Mutations in a nanobody directed at a bacterial DUF6596 domain-containing protein

An aspartate in a loop between helices places a negative charge beside a patch of alanines and leucines on the target, a bacterial DUF6596 domain-containing protein. Glutamines, glutamates and arginines surround the patch. The binder is a nanobody whose starting design cannot be confidently placed on this target. All structures and binding effects described here are computational estimates that experiments would have to confirm.

Target sequence: MLLTDARRAARTGPSGELVPMAEQDRSLWRAGDIAEGIDIITAALPRGEVGPYQLQAAIAALHDEAPDYASTDWPQITLLYERLLALADNPVVSLNHAVAVAMSRGPEEGLRLVDLVADRLRDDHRVAAVRAHLLEMLGDDTAARESYRTAAKQAKSLPQQRYLNARAARLD

Starting nanobody: EVQLVESGGGLVQAGGSLRLFCAASGFTVSGALMAWLRQAPGKRREWVALILSGGSTFYADSVKDRFTISRDNAKNTVSLQMNSLKPEDTAIYFCARLEEGDRELWGQGTQVTVSS

This is the structural model for those sequences.
């Protein structure tokens, strides 16, 4: 999930630190937020530490081939992450896989996978941020708010902290 | 029943070319992640080429610029054009469909032997 995407900040207008895609309407869980989140998570993977660069490039291409976020091929992205994990067991790849599973098979399955990787990525704000988004998709606003606050405490940048706190406040 | 049947292998001199074919039945190749893998004697099976449902292609570094994966949706086939063959390309080549759970569905394979 992108927390500090300058493209979204530029699109939100004068009061627009809050991206419109944070709305609770299910249509606002648009591929745009998810694709931007996948781009940042994928881009953060160190080259050569996770597996063959070509599989990572193929995942990126599946995101780029989608003309809009709703047409992202999450089932194929999920299959590529499974292949990448088989080559190199890496908790960051496992977190990205959990997001793809959530988008292709539902947030409950994705959340179970996030929780399986959580202790391998202690204090990484991305774990709590992903958990928060999945809990919000499930309608558990209380748990989602708590997870957004946790992610904000773990985030290392002020824009990320502001975004995560704003997401938590919208669930009041 | 889902099946993949590879063909087109054989003996070729170094520097030569071969074209492998993969006939699919029980599913359409256009809706699947299709790949070529190979296994040389005493070595692990390795990924060679990948074609996405949208048509983008990806290659292992060892075959890049020499091999081309392509798809014929009308014939429901995937092919691998292999140029500038080297003795180290000698292997059994498998056409595969990537599946959930880190599995590949593949056929019996076709032998490619490159002589020096």

Residues are numbered sequentially along each chain, without an antibody numbering scheme. Every mutation is in the binder, and each variant is built on and compared with the reference, the best design so far.

S56V, in CDR2, lowers predicted affinity. Valine replaces a hydroxyl with a nonpolar group, but neither design has a reliable binding mode, so no particular contact can be blamed.

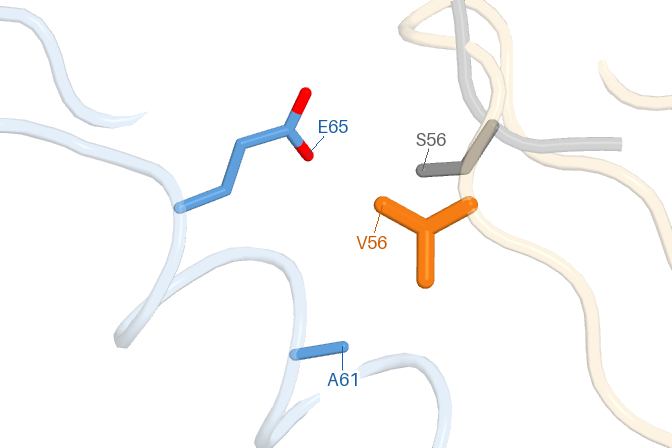
S56V near target A61 and E65, with the old side chain in gray, the new one in orange and target residues in blue. Only one of the repeated predictions is pictured each time, with dashes for its possible hydrogen bonds; the discussion ignores those that don't recur across predictions.

With L33F+G101L, predicted affinity decreases. The mutations add hydrophobic bulk to CDR1 and CDR3 and remove a flexible glycine. The complex remains uncertain, and their effects cannot be separated.

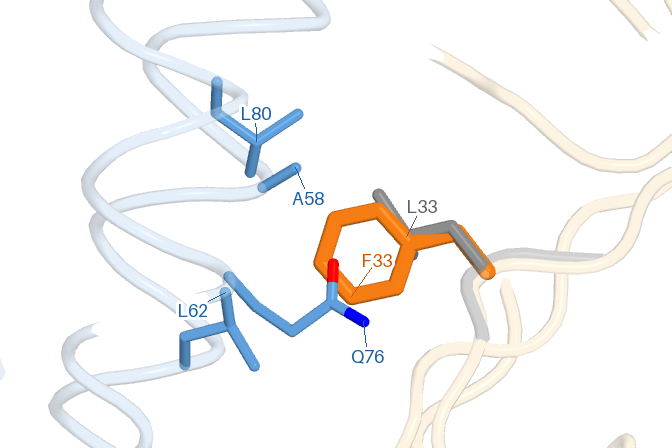
L33F with target A58, L62, Q76 and L80, the old binder laid onto the new pose.

L33Y+D102M also gives lower predicted affinity. CDR1 gains an aromatic ring and CDR3 loses a negative charge, again without a dependable model of the interface to explain the result.

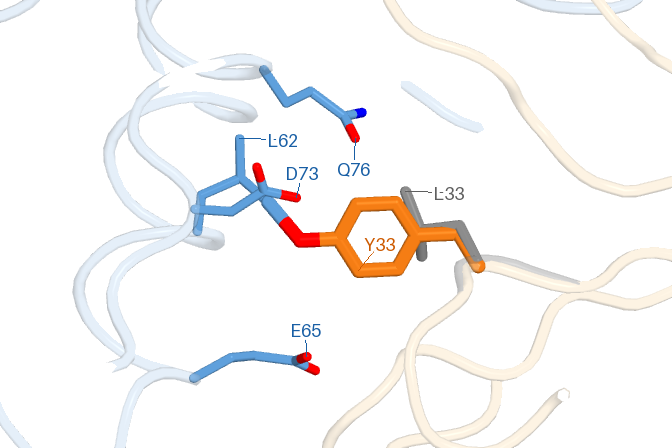
L33Y with target L62, E65, D73 and Q76, the old binder laid onto the new pose.

For L52K, predicted affinity is lower. A flexible, charged side chain replaces a hydrophobic one in CDR2. Lysine would be costly to bury, although the position of the binder is too uncertain to say whether that happens.

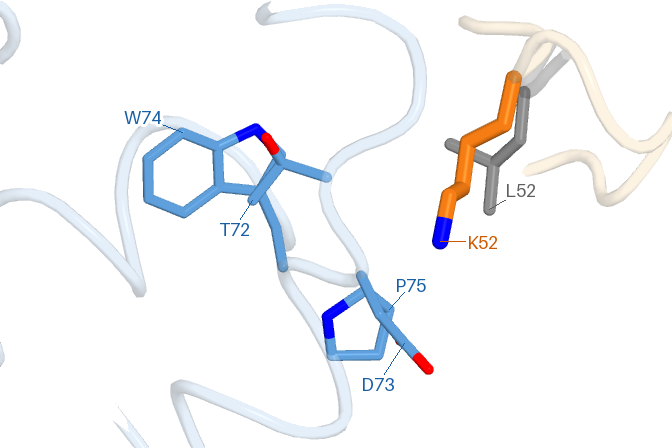
L52K with target T72, D73, W74 and P75, the old binder laid onto the new pose.

G54A+F58L decreases predicted affinity. Within CDR2, a glycine gains a methyl group and an aromatic side chain becomes aliphatic. No trustworthy contacts emerge to account for the decline.

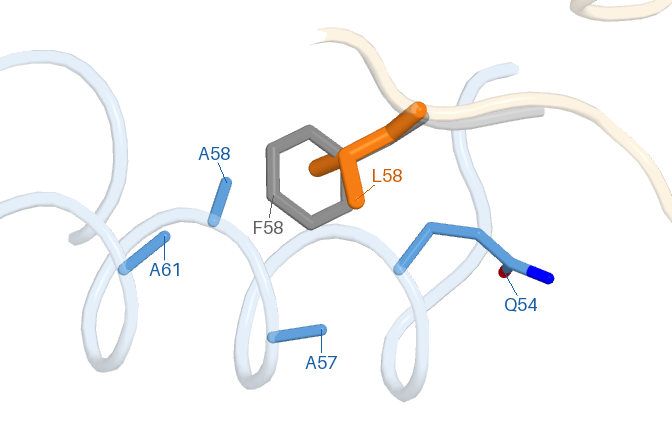
F58L with target Q54, A57, A58 and A61.

Under L33I+L52G+Y59R, predicted affinity falls. The variant reshapes a CDR1 side chain, removes one from CDR2 and adds a positive charge further along. Docking is still unresolved, and any of these changes could be responsible.

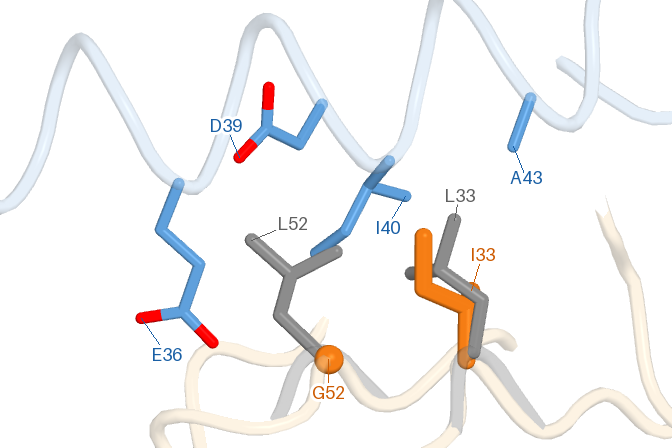
L33I and L52G with target E36, D39, I40 and A43, the old binder laid onto the new pose.

L33M+L52F yields lower predicted affinity. Both positions stay hydrophobic while changing shape, and the binder still finds no well-defined orientation.

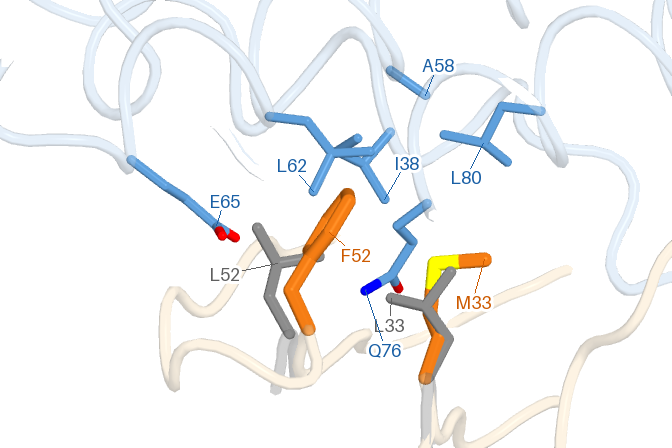
L33M and L52F with target I38, A58, L62, E65, Q76 and L80, the old binder laid onto the new pose.

With E104K, a charge reversal in CDR3, predicted affinity decreases. An electrostatic cause is possible, but neither model is secure enough to identify a partner. The starting design remains the reference.

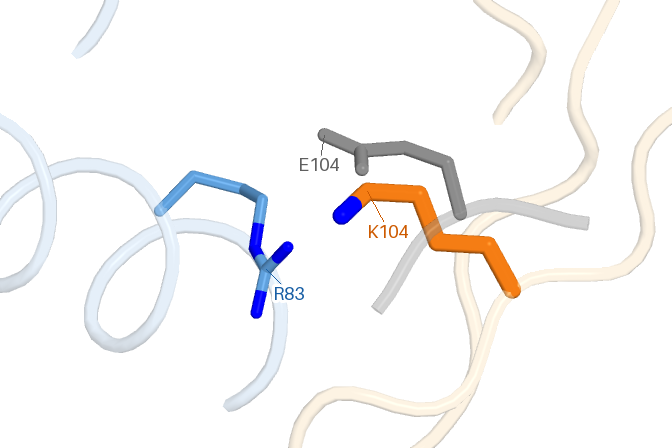
E104K with target R83.

L52I increases predicted affinity, and the complex now has a confident pose. Binder I52 rests against target A61 and L62, on a helix. Isoleucine matches leucine in size but branches closer to the backbone, which may suit these nonpolar residues or steady CDR2. Nearby, binder L33 lies against target Q76, L79 and L80, while the CDR3 acids D102 and E104 form salt bridges with target R83. This variant becomes the reference.

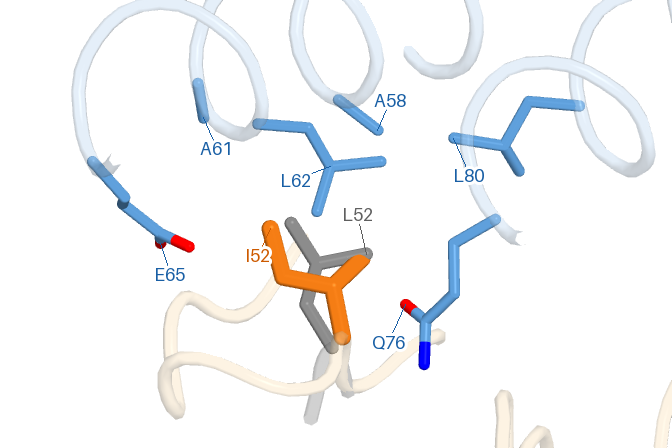
L52I with target A58, A61, L62, E65, Q76 and L80.

With L33R+I52L+S56Y, predicted affinity is much lower and the binding mode becomes uncertain. The variant puts a charge where binder L33 meets target leucines, undoes the isoleucine substitution, and replaces the serine that hydrogen bonds to target E65. Each change could plausibly contribute.

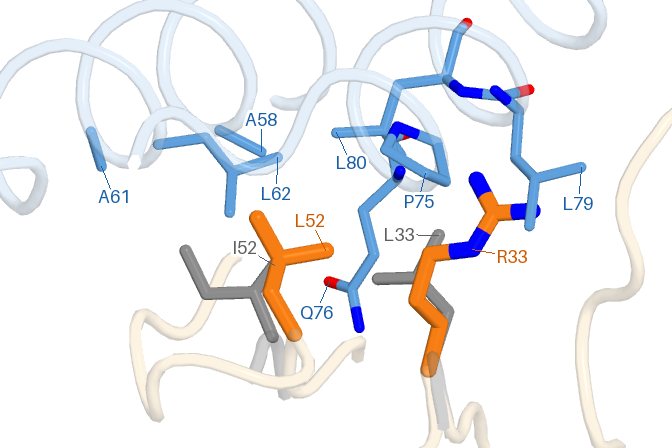
L33R and I52L laid onto the earlier pose, with target A58, A61, L62, P75, Q76, L79 and L80.

I52F alone sharply decreases predicted affinity. The packing against target A61 and L62 gives way to an unreliable model. Since neither leucine nor phenylalanine supports a defined complex here, the position appears to depend on shape as well as hydrophobicity.

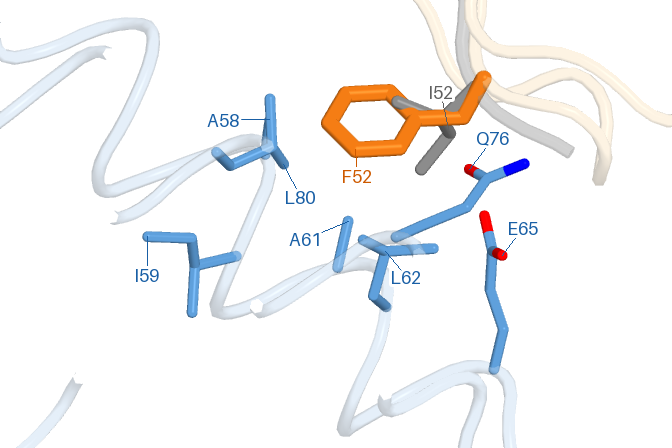
I52F laid onto the earlier pose, with target A58, I59, A61, L62, E65, Q76 and L80.

For S53N+G54F+L98G, predicted affinity drops steeply, and the binder can no longer be placed with confidence. In the reference, binder S53 hydrogen bonds to target D73 and makes a backbone hydrogen bond with target Q76. Binder G54 only grazes target E65, as binder L98 does target L79 and R83. The variant enlarges the CDR2 residues and loosens CDR3 at once, leaving the cause open.

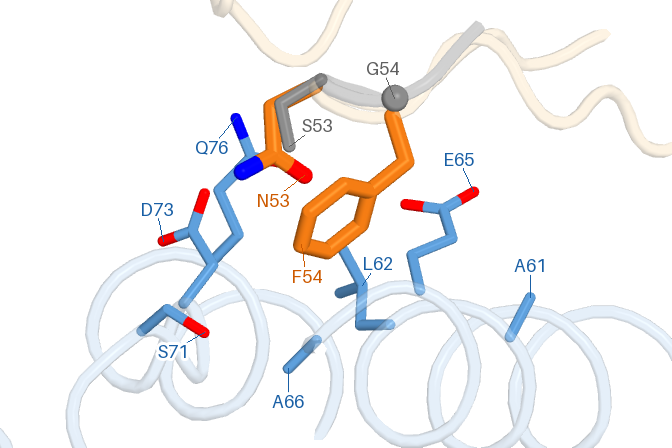
S53N and G54F laid onto the earlier pose, with target A61, L62, E65, A66, S71, D73 and Q76.

G31S+F58R gives far lower predicted affinity and no settled binding mode. Binder F58 covers target A57 and A58 in the reference, a nonpolar surface that probably suits a ring better than a charge. Serine might also crowd the spot where binder G31 brushes target Q76.

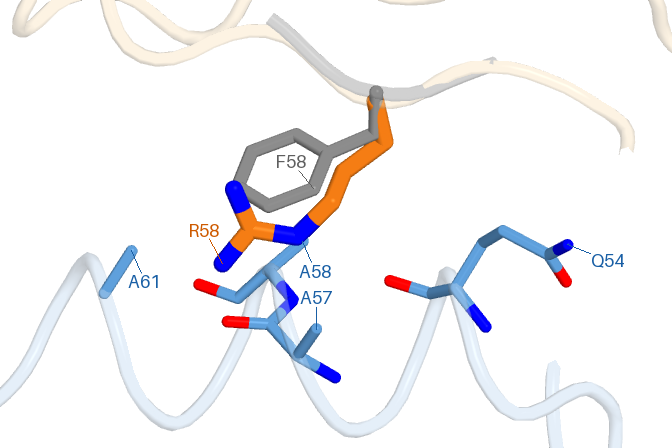
F58R laid onto the earlier pose, with target Q54, A57, A58 and A61.

With E104S, predicted affinity decreases strongly and the pose becomes doubtful. Short, neutral serine cannot replace the salt bridge from binder E104 to target R83. Because this is the only mutation, it suggests that the charge pair helps hold this reference in place.

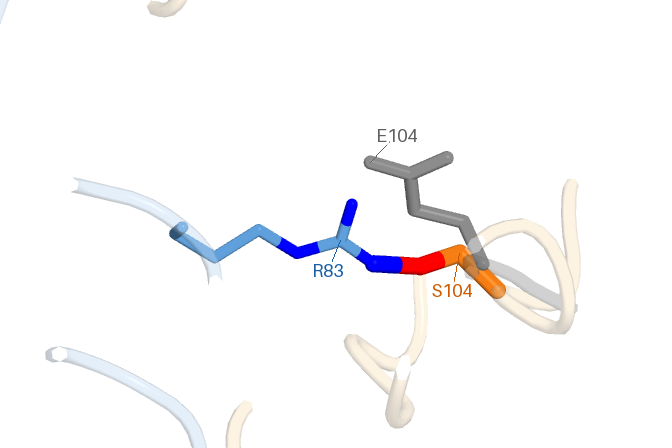
E104S with target R83.

L50R+Y59F+D102E markedly lowers predicted affinity, leaving no dependable interface. Binder L50 lies at the edge of contact with target L55, A58 and L80, unpromising surroundings for arginine. Binder Y59 has a backbone hydrogen bond with target Q54, which phenylalanine could in principle retain. Glutamate keeps the charge of binder D102 but lengthens a side chain that pairs with target R83 and sits against target A86. The individual costs are unknown.

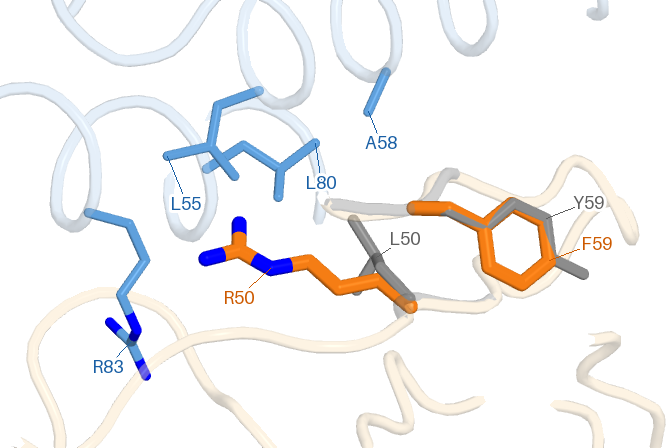
L50R and Y59F laid onto the earlier pose, with target L55, A58, L80 and R83.

When S53N is made alone, predicted affinity is lower. Asparagine still hydrogen bonds to target D73, but the backbone hydrogen bond with target Q76 disappears, perhaps because the amide needs a different geometry to reach the aspartate. The decline is smaller than for S53N+G54F+L98G, implying that the other mutations added to that loss.

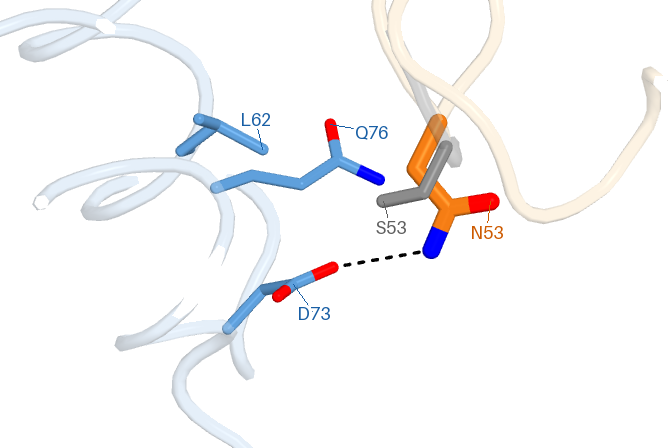
S53N with target L62, D73 and Q76.

With S53R+G54Y+S56N, predicted affinity increases greatly. Binder R53 turns the hydrogen bond with target D73 into a salt bridge, lies along D73 and Q76, and keeps the backbone bond with Q76. Binder Y54 packs against target L62 and E65, where glycine offered almost no contact. Binder N56 gives up serine's hydrogen bond to target E65 and only skims A61 and E65.

Elsewhere, binder G31 gains a backbone hydrogen bond with target Q76, and binder L50 and F58 settle against target L80 and Q54, respectively. CDR3 loses the packing of E100 on target L79, the backbone bond of G101 with target E82, and the salt bridge of D102 with target R83. The new charge pair and aromatic packing plausibly outweigh these losses, although no mutation is tested separately. This variant becomes the reference.

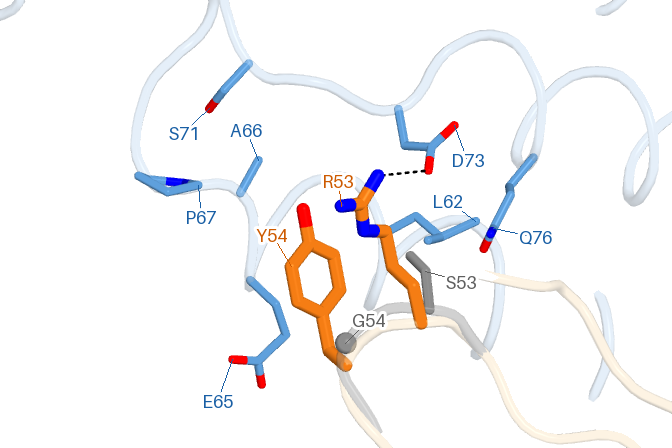
S53R and G54Y with target L62, E65, A66, P67, S71, D73 and Q76.

L98P+D102G gives much higher predicted affinity. Binder L98 lies against target R83 in the reference, whereas P98 makes only slight contact with target L79. Binder D102 has no stable partner by this stage, and its replacement, G102, forms a backbone hydrogen bond with target E82. Proline restricts the backbone and glycine frees it, so together they may let CDR3 adopt a better-fitting shape.

The framework contacts shift too. Binder E46 meets target E49, and binder W47 leaves target Q54 and L55 to pack against target V50, with a hydrogen bond between their backbones. Binder L50 loses its packing on target L80. The gain belongs to the pair of mutations, and both are retained.

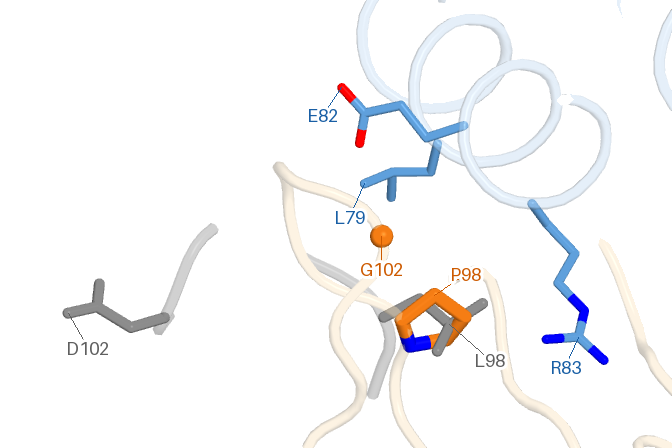
L98P and D102G with target L79, E82 and R83.

The best design overall carries L52I+S53R+G54Y+S56N+L98P+D102G. Its predicted affinity is far higher than that of the starting nanobody, and its interface is modelled with confidence.

Final nanobody: EVQLVESGGGLVQAGGSLRLFCAASGFTVSGALMAWLRQAPGKRREWVALIIRYGNTFYADSVKDRFTISRDNAKNTVSLQMNSLKPEDTAIYFCARPEEGGRELWGQGTQVTVSS

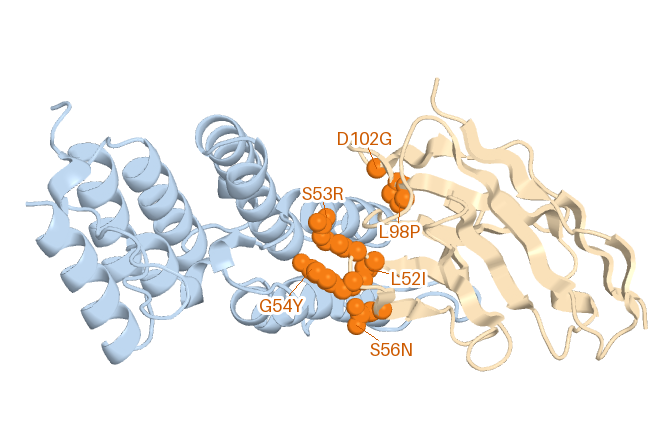
The final complex, with the target in pale blue, the binder in pale orange and side chains that differ from the start as orange spheres.

The predictions favor a binder that covers the target's helical patch with well-fitting nonpolar side chains: isoleucine at binder position 52 against A61 and L62, leucine at 33 against Q76, L79 and L80, and phenylalanine at 58 over A57 and A58. At the rim, they favor arginine at 53 facing target D73, together with tyrosine at 54 against target L62, E65 and A66. Of these choices, only isoleucine is supported by a single-mutation comparison.

Polar contacts complete the modelled interface. Binder G31 and R53 make backbone hydrogen bonds with target Q76, and binder Y59 and D61 hydrogen bond to target Q54. In CDR3, proline at 98 accompanies glycines at 101 and 102 that bond to target E82, while E100 pairs with target R105. Framework residues E46, W47 and A60 engage the target loop at E49 and V50, with W47 also resting on R83.

The predictions argue against leucine, phenylalanine or lysine at binder position 52, asparagine at 53, and serine or lysine at 104, at least in the backgrounds tested. Arginine at 33, 50 or 58, facing the nonpolar patch, also looks unfavorable, although it appears only alongside other mutations.